Reshaping an antibody against thioredoxin

Thioredoxin is a small protein that reduces disulfide bonds in other proteins.

Target sequence: METQIEHLNVKSIIENNGNVLLDFYAEWCGPCQKLLPTIHKLTDELKDDVLIQKVDVDDYQELAAKYSIRNIPTLIFFKNGKPVDRHTGLITERNLRDKINRLA

Starting antibody Fv: VH: QVQLVESGGGVVQPGGSLRLSCAASGFTSSSNVMHWVRQVPGKGLEWVAIITHDGLLKYYADSVQGRFTISRDNSKKTLFLRMNSLRAEDTAVYYCAKLEGRRIGFAYWGQGTLVTVSS VL: DIQMTQSPSTLSASVGDRVTITCRASQGIKTPVAWYQQKPGKAPKLLIYKASNLQSGVPSRFSGSGSGTEFTLTITSLQPEDFATYYCQQTYDGFTFGQGTKVEIK

Co-folded model of the target and the binder:
């Protein structure tokens, strides 16, 4: 049985980590499914450079509203607790790595 | 007790416009993703549109993209579908639909409202 | 886009029969599949969610199974009220319905 994690403390994640990437998605979103392998790969490879956290918009509706999520997938990049970049829609692994490297 | 009631259907000419309403009751307004689904009489079901609780995230079927607008008024617990540039193929019974909590699948449906597009 | 193909399109059966309806996805989707029953003049009724979970209030003679590309709905002792049209739906990429299977009296 797959373990369901429904108690994310996103505020704490953003505030207590230097570089954070929030990936807003939904389980019904086809483009989000296409991006998932890239997100999983970079989560493992770049764990020392950025904390990548997936946020299900159906589970965290108030958080999605706070960041005015109008399209998914949406990636929001945080540096030291502050949002510094945003990307909406599909993104290639190369371009995503470039955006993460710019947080340095 | 959840209840969904559609209204606003009728007969319109091709190129015309119509606004459907769905009155929702019996659940809290929070966490309330809503959908429109249509069915040509005697035919299968076709999903039309989704709107999230805050009204900001909206998606449409390709067949209606650019012509239909989904919206909601949470203070009145009402969902809307504004249909512009109507075509004969938009003739259908229109249902509003809702999930139960976070379960996939539409657990709640209205009884539907008929839209007929004919000259 | 993900196509959902149901088979058979029409099924004739008698009360007490076991019937099986199949829905095939055009590509691999995990388990986000729902099944609905629709009687003439009425809205669809949810029977099964997430491929195999029975919706509250649905009789236990209904069951669902499958993952990936092939999904089935089984009715283990068809009752008079079960003569209806049945639809599958995927929610992995969008919200696509199958074309329906009409279960008729033999």
């Amino acid at each position: 049985m797959e373990t369901q994690i429904e108690h994310l403390n996103v505020k704490s994640i953003i505030e207590n980590n230097g570089n954070v990437l929030l990936d807003f998605y939904a389980e019904w979103c086809g483009p989000c499914q296409k991006l998932l392998p890239t997100i999983h790969k970079l989560t493992d490879e770049l764990k020392d450079d950025v904390l990548i956290q997936k946020v299900d918009v159906d589970d965290y509706q108030e958080l999605a509203a706070k960041y005015s999520i109008r399209n998914i997938p949406t990636l929001i990049f945080f540096k030291n607790g502050k949002p510094v970049d945003r990307h909406t829609g599909l993104i290639t692994e190369r371009n995503l790595r470039d955006k993460i490297n710019r947080l340095a | 007790q959840v209840q969904l009631v559609e209204s606003g259907g009728g007969v319109v000419q091709p190129g015309g416009s119509l606004r459907l309403s769905c009155a929702a009751s019996g659940f809290t307004s929070s966490s309330n993703v809503m959908h429109w689904v249509r069915q040509v009489p005697g035919k299968g079901l076709e999903w039309v549109a989704i709107i999230t609780h805050d009204g900001l995230l909206k998606y449409y079927a390709d067949s209606v993209q650019g012509r239909f607008t989904i919206s909601r008024d949470n203070s009145k617990k009402t969902l809307f579908l504004r249909m512009n540039s109507l075509r004969a193929e938009d003739t259908a019974v229109y249902y509003c639909a809702k999930l139960e909590g976070r379960r996939i699948g539409f657990a709640y449906w209205g009884q539907g409202t008929l839209v007929t597009v004919s000259s | 886009d993900i196509q959902m193909t149901q088979s058979p399109s029409t099924l004739s059966a008698s009360v007490g029969d076991r019937v099986t309806i199949t829905c095939r996805a055009s590509q691999g989707i995990k388990t986000p599949v729902a099944w609905y029953q629709q009687k003439p003049g009425k809205a669809p009724k949810l029977l099964i969610y997430k491929a195999s979970n029975l919706q509250s209030g649905v009789p236990s003679r209904f069951s669902g199974s499958g993952s990936g590309t092939e999904f089935t709905l089984t009715i283990t002792s068809l009752q008079p009220e079960d003569f209806a049209t049945y639809y599958c739906q995927q929610t992995y990429d969008g919200f696509t319905f199958g074309q329906g299977t009409k279960v008729e009296i033999k």

The site includes the exposed Trp28, the acidic Asp58 and Asp59, a helix carrying Gln61 and Ala65, and a loop from Ser68 to Ile72. Target residues have no prefix, while H: and L: mark the antibody's heavy and light chains, each numbered sequentially. All structures and binding effects here are computed, not measured.

Would the variant with H:Ser31Asp and H:Arg102Tyr be a stronger or a weaker candidate than the starting design?

Prediction: Weaker, it seems. At the start, the H:Ser31 backbone hydrogen-bonds to Gln61 and H:Arg102 forms a salt bridge with Asp59. The variant cannot be placed reliably. Removing a positive charge and adding a negative one probably suits this acidic patch poorly.

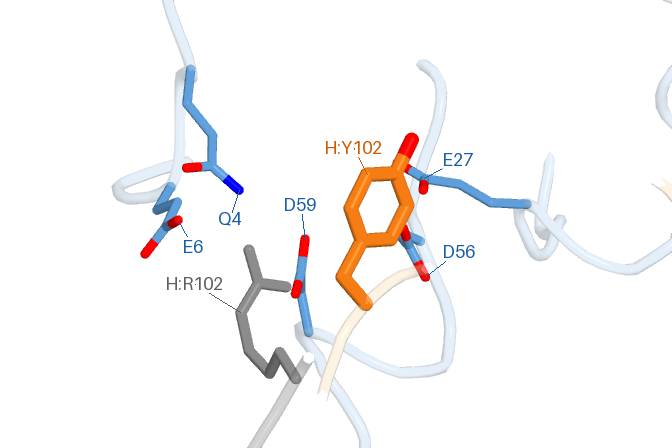
H:Arg102Tyr overlaid on the earlier pose near Glu27, Asp56 and Asp59, with the old side chain gray, the new one orange and target residues blue. Here and below, any dashes link polar atoms that lie close in one sampled model; the text follows the consensus of the predictions, so the two can differ.

Does H:Leu57Ile give thioredoxin a stronger partner?

Prediction: Yes, a stronger partner, which becomes the current lead. Leucine rests against Trp28, Arg70, Asn71 and Ile72, whereas isoleucine meets the target's Val57, Ile69 and Arg70. Branching nearer the backbone may fit this largely hydrophobic surface better.

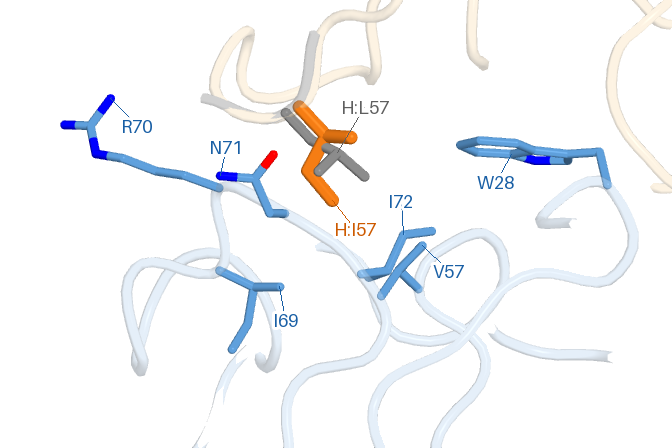
H:Leu57Ile among Trp28, Val57 and Ile69 through Ile72.

Do H:Asp54Phe, H:Leu56Tyr and L:Asp93Val compromise binding?

Prediction: Yes, binding is compromised. In the current lead, H:Asp54 touches Ala65, H:Leu56 lies against Ser68 and Arg70, and L:Asp93 hydrogen-bonds to the Gly30 backbone. The variant's pose is uncertain. Two aromatic rings may crowd the interface, and valine's side chain cannot make that hydrogen bond.

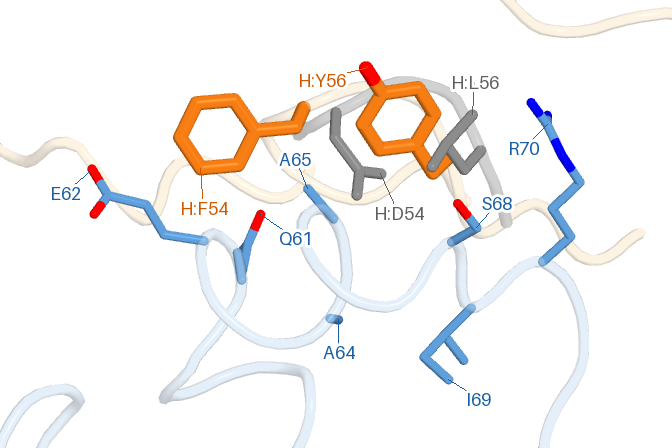
H:Leu56Tyr and H:Asp54Phe near Gln61, Ala65, Ser68 and Arg70.

Is the version with H:Ile57Lys, L:Gly94Phe and L:Phe95Thr a better binder than the current lead?

Prediction: No, a far poorer one, with no dependable pose. The replacements put a charge where isoleucine meets Val57 and Ile69, enlarge a glycine whose backbone bonds to Trp28, and remove a ring that rests on Trp28. Any of these could be responsible.

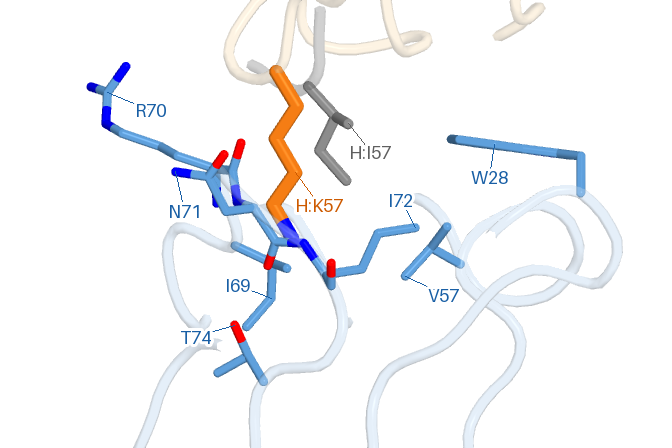
H:Ile57Lys overlaid on the earlier pose beside Val57, Ile69 and Arg70.

Would H:Ile57Phe with L:Phe95Tyr make a stronger or a weaker candidate?

Prediction: Much weaker, it seems, and its placement is unresolved. Phenylalanine may be too large for isoleucine's spot by Val57 and Ile69, or the added hydroxyl may disturb the light chain's packing against Trp28.

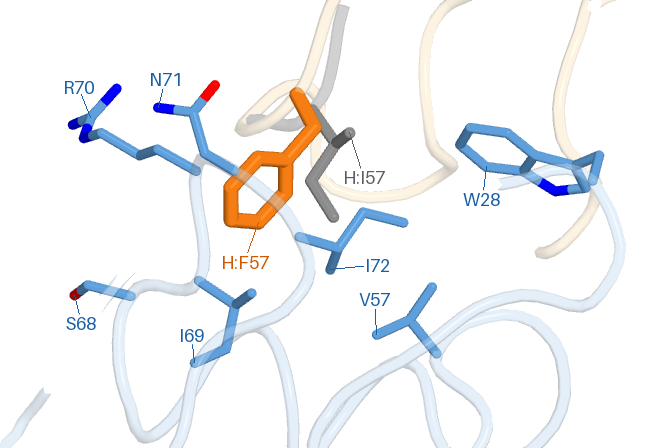
H:Ile57Phe overlaid on the earlier pose beside Trp28, Val57 and Ile69.

Does H:Asp54Thr give the target a stronger partner than the current lead?

Prediction: Yes, and the replacement is kept. Aspartate touches Ala65, while threonine settles against Gln61, and the neighbouring H:His53 gains a backbone hydrogen bond to Gln61. A small, uncharged side chain may let this loop sit more snugly on the helix.

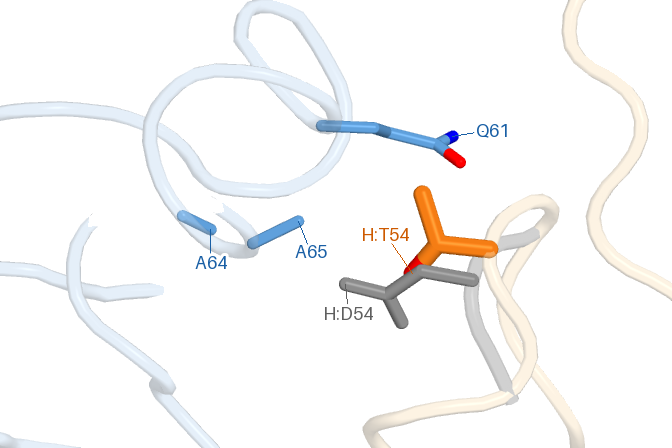
H:Asp54Thr next to Gln61, Ala64 and Ala65.

Does H:Tyr59Trp compromise binding?

Prediction: Yes, severely. Tyrosine lies against Trp28 and Ile72 and hydrogen-bonds to the Ile72 backbone. Tryptophan keeps that packing and also reaches Cys29 and Pro31, but bonds to Asn71 instead. The wider contact apparently cannot make up for the lost backbone bond.

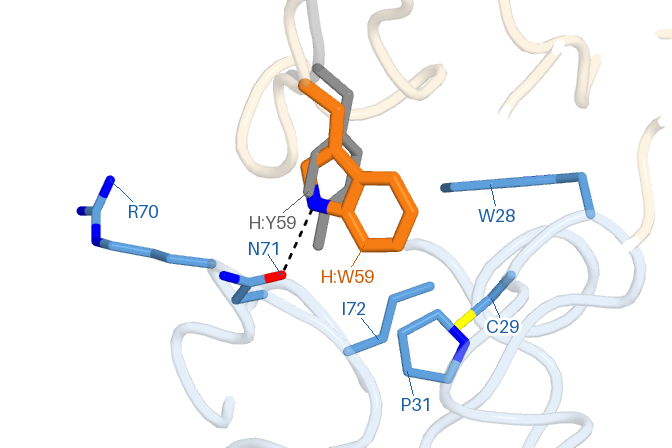
H:Tyr59Trp with Trp28, Cys29, Pro31, Asn71 and Ile72.

Is the H:Leu56Glu version a better binder than the current lead?

Prediction: No, it is far poorer. Glutamate retains leucine's contact with Ala65 and adds a salt bridge to Arg70, but H:Arg102 loses one to Asp58. That loss, or the cost of partly burying a charge, may outweigh the new pairing.

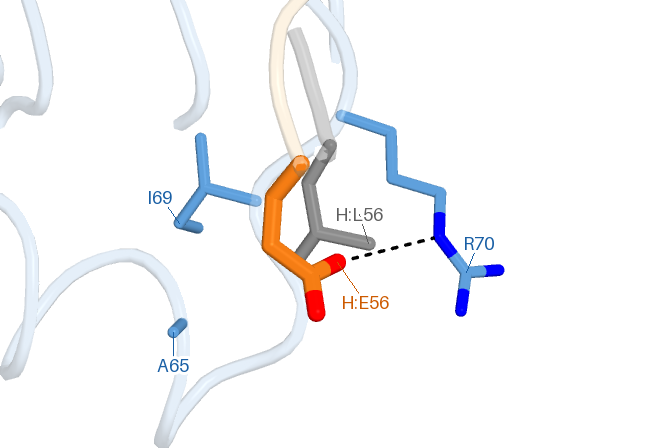
H:Leu56Glu beside Ala65, Ile69 and Arg70.

Would the H:Leu56Pro variant be a stronger or a weaker candidate?

Prediction: Much weaker, it seems. Proline gives up the Ala65 contact and only grazes Ile69 and Arg70. Its ring also restricts the backbone, which may distort the loop.

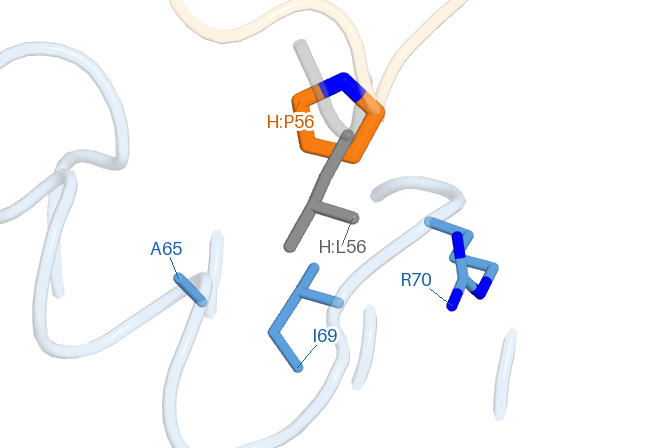
H:Leu56Pro beside Ala65, Ile69 and Arg70.

Do H:Thr54Ser, H:Leu56Gln and L:Lys30Met give thioredoxin a stronger partner?

Prediction: No, a weaker one. Serine stays on Gln61, glutamine adds hydrogen bonds to the Ala64 and Ile69 backbones, and methionine, like lysine, only brushes Gln33. However, the antibody shifts. It gains contacts with Trp28 and Lys34 but loses the H:His53 bond to Gln61 and light-chain packing on Gly30 and Gln33, apparently a poor trade.

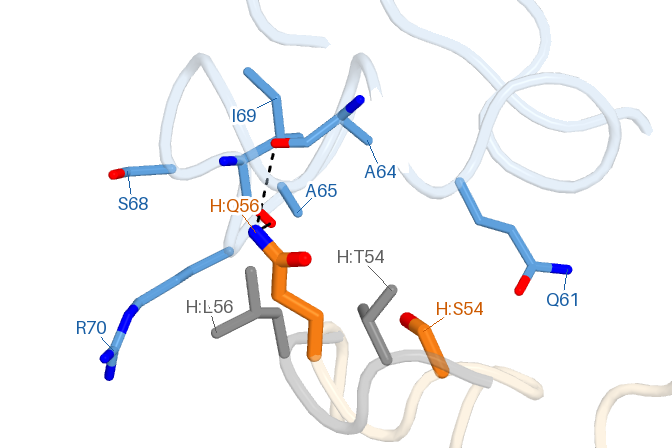
H:Leu56Gln and H:Thr54Ser near Gln61, Ala64, Ala65 and Ile69.

Does L:Tyr92Lys compromise binding?

Prediction: Yes, badly. Tyrosine leans on Gln33, and with lysine no trustworthy pose emerges. A flexible, charged chain is probably a poor substitute for the ring's flat face.

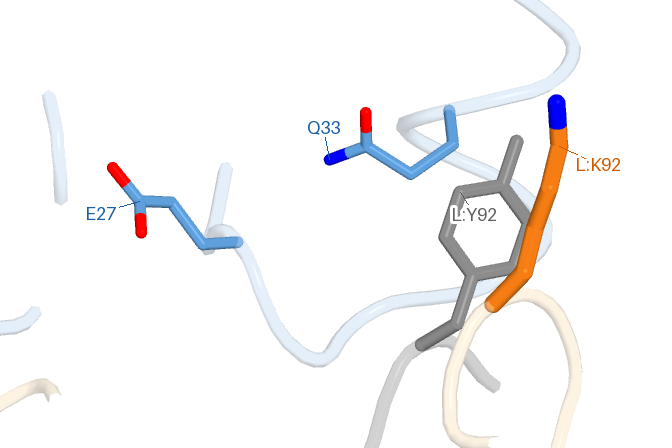
L:Tyr92Lys near Glu27 and Gln33.

Is the version with H:Val33Asn, H:Thr52Asn and L:Pro32Ala a better binder than the current lead?

Prediction: Yes, far better, and all three replacements carry forward. Valine hardly reaches Asp58 and Gln61, whereas H:Asn33, whose amide can donate and accept hydrogen bonds, engages both. H:Asn52 only skims Gln61, as threonine does, and neither L:Pro32 nor L:Ala32 makes lasting contact. The new bonds are a plausible explanation, though no variant isolates them.

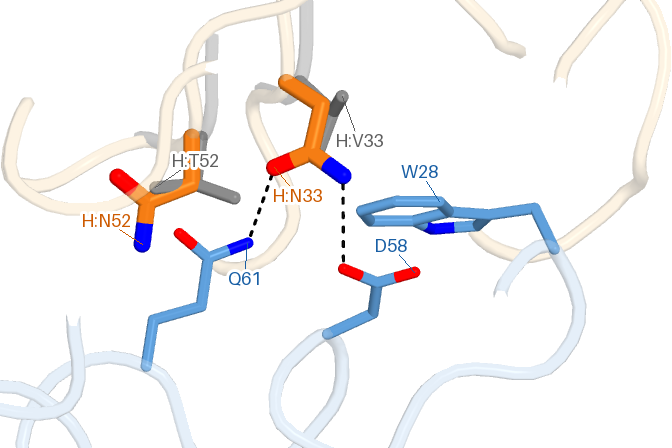
H:Val33Asn and H:Thr52Asn with Trp28, Asp58 and Gln61.

Would the H:Ser31Lys variant be a stronger or a weaker candidate?

Prediction: Much weaker, it seems. Serine makes only glancing contact with Gln61, yet the variant cannot be placed with confidence. The contacts do not explain this, although there may be little room for a long side chain.

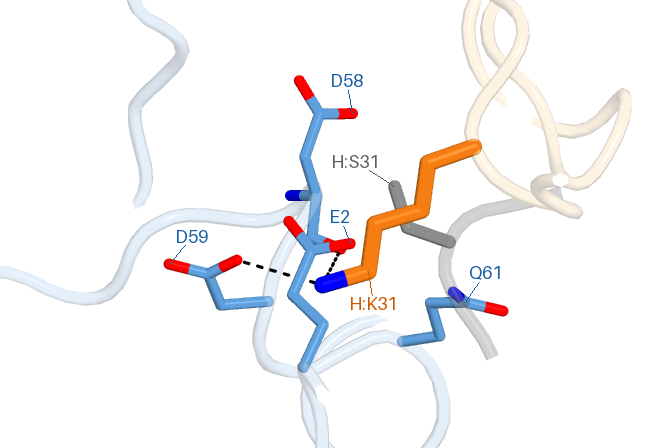
H:Ser31Lys near Asp58, Asp59 and Gln61.

Do L:Asp93Ile and L:Gly94Ile give the target a stronger partner?

Prediction: No, a far weaker one. L:Ile93 touches Gly30 and Gln33 but lacks aspartate's hydrogen bond to Gly30. L:Ile94 keeps the backbone bond to Trp28 and adds packing there. Although H:Arg103 gains a salt bridge to Glu27, packing is lost between H:Arg102 and Asp59, L:Tyr92 and Gln33, and L:Phe95 and Trp28. The two branched side chains may displace their neighbours.

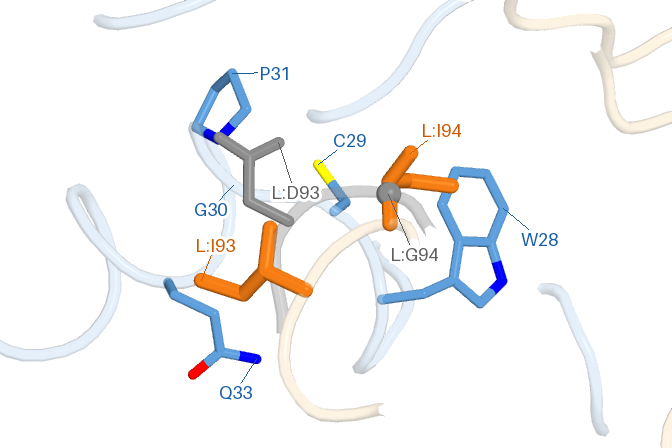
L:Asp93Ile and L:Gly94Ile beside Trp28, Gly30 and Gln33.

Does H:Leu99Phe compromise binding?

Prediction: Yes, severely. Neither side chain consistently touches the target, and the only new contact is a salt bridge from H:Arg103 to Glu27. The contacts leave this drop unexplained.

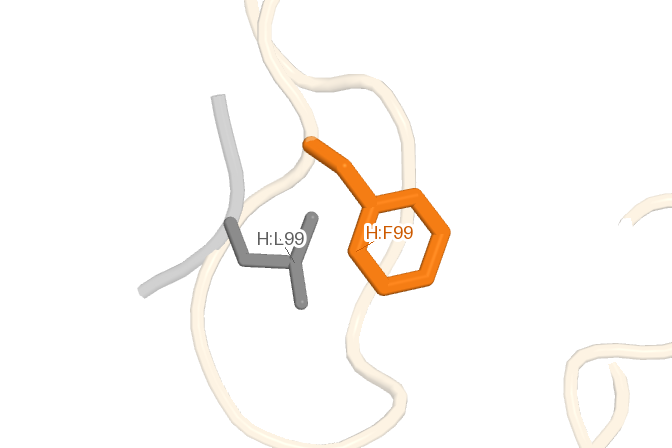
H:Leu99Phe, with no target residue close enough to draw.

Is the version with H:Ser31Lys, H:Arg102Lys and L:Thr91Ile a better binder than the current lead?

Prediction: No, it is far poorer, and its pose is uncertain. In the current lead, H:Arg102 pairs with Asp59 and L:Thr91 brushes Glu27 and Trp28. Since H:Ser31Lys is already damaging alone, this says little about the other two replacements.

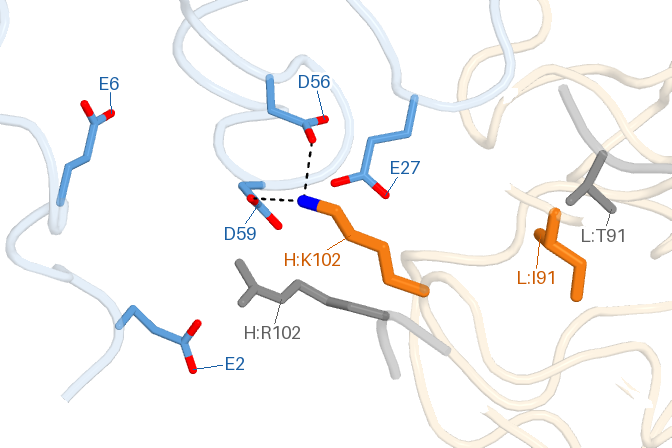
H:Arg102Lys and L:Thr91Ile near Glu27, Asp56 and Asp59.

Would H:Leu99Phe with L:Gly94Leu make a stronger or a weaker candidate?

Prediction: Stronger, it seems, and both are kept. L:Leu94 preserves glycine's backbone bond to Trp28 and lays a hydrophobic side chain against it, while L:Lys30 gains a hydrogen bond to Gln33. H:Phe99 still makes no lasting contact. Because H:Leu99Phe fares badly alone, L:Gly94Leu appears to make the difference, though it is untested by itself.

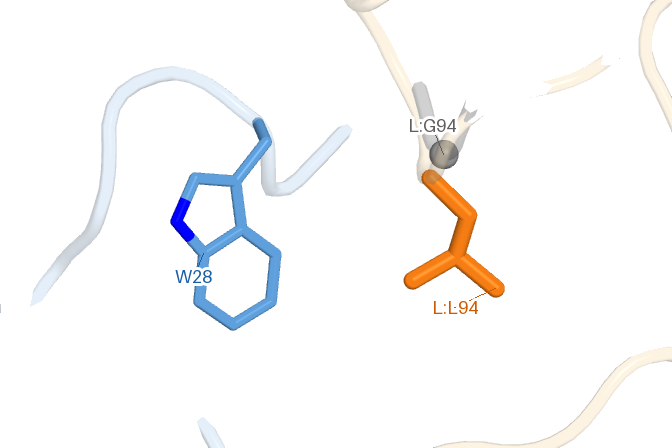
L:Gly94Leu beside Trp28.

This variant is the best overall and is predicted to bind far better than the start. It carries H:Val33Asn, H:Thr52Asn, H:Asp54Thr, H:Leu57Ile, H:Leu99Phe, L:Pro32Ala and L:Gly94Leu, and its interface is modelled with confidence.

Final sequence: VH: QVQLVESGGGVVQPGGSLRLSCAASGFTSSSNNMHWVRQVPGKGLEWVAIINHTGLIKYYADSVQGRFTISRDNSKKTLFLRMNSLRAEDTAVYYCAKFEGRRIGFAYWGQGTLVTVSS VL: DIQMTQSPSTLSASVGDRVTITCRASQGIKTAVAWYQQKPGKAPKLLIYKASNLQSGVPSRFSGSGSGTEFTLTITSLQPEDFATYYCQQTYDLFTFGQGTKVEIK

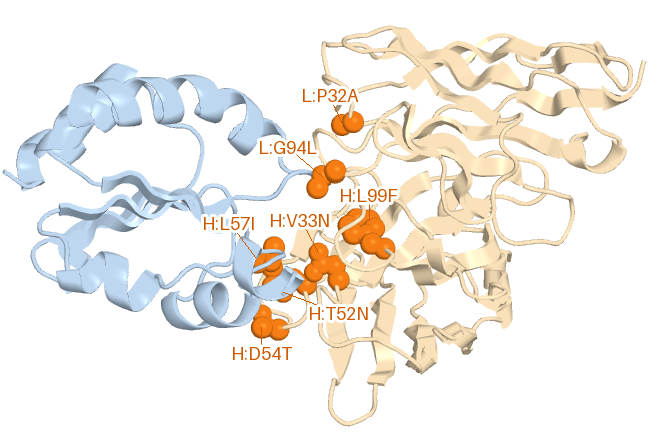
The final complex, with thioredoxin pale blue, the antibody pale orange and side chains that differ from the start as orange spheres.

The predictions favor a binder that surrounds Trp28 with hydrophobic and aromatic side chains: H:Ile50, H:Tyr59, L:Leu94 and L:Phe95. Nearby, they favor the aliphatic H:Ile57 against Val57 and Ile69, H:Leu56 on Ala65, and the small, neutral H:Thr54 against the helix. Polar groups are best met by polar partners, with H:Asn33 bonding to Asp58 and Gln61, H:Arg102 pairing with Asp59, and H:Tyr59 and L:Asp93 bonding to the Ile72 and Gly30 backbones. The ring of L:Tyr92 is best left on Gln33.

They disfavor lysine in place of H:Ser31 or L:Tyr92, glutamate or proline in place of H:Leu56, and tryptophan in place of H:Tyr59. Charge or bulk at H:Ile57 is also suspect, though seen only in combinations. Added contacts tend to improve predicted binding only when the existing hydrogen bonds and salt bridges survive.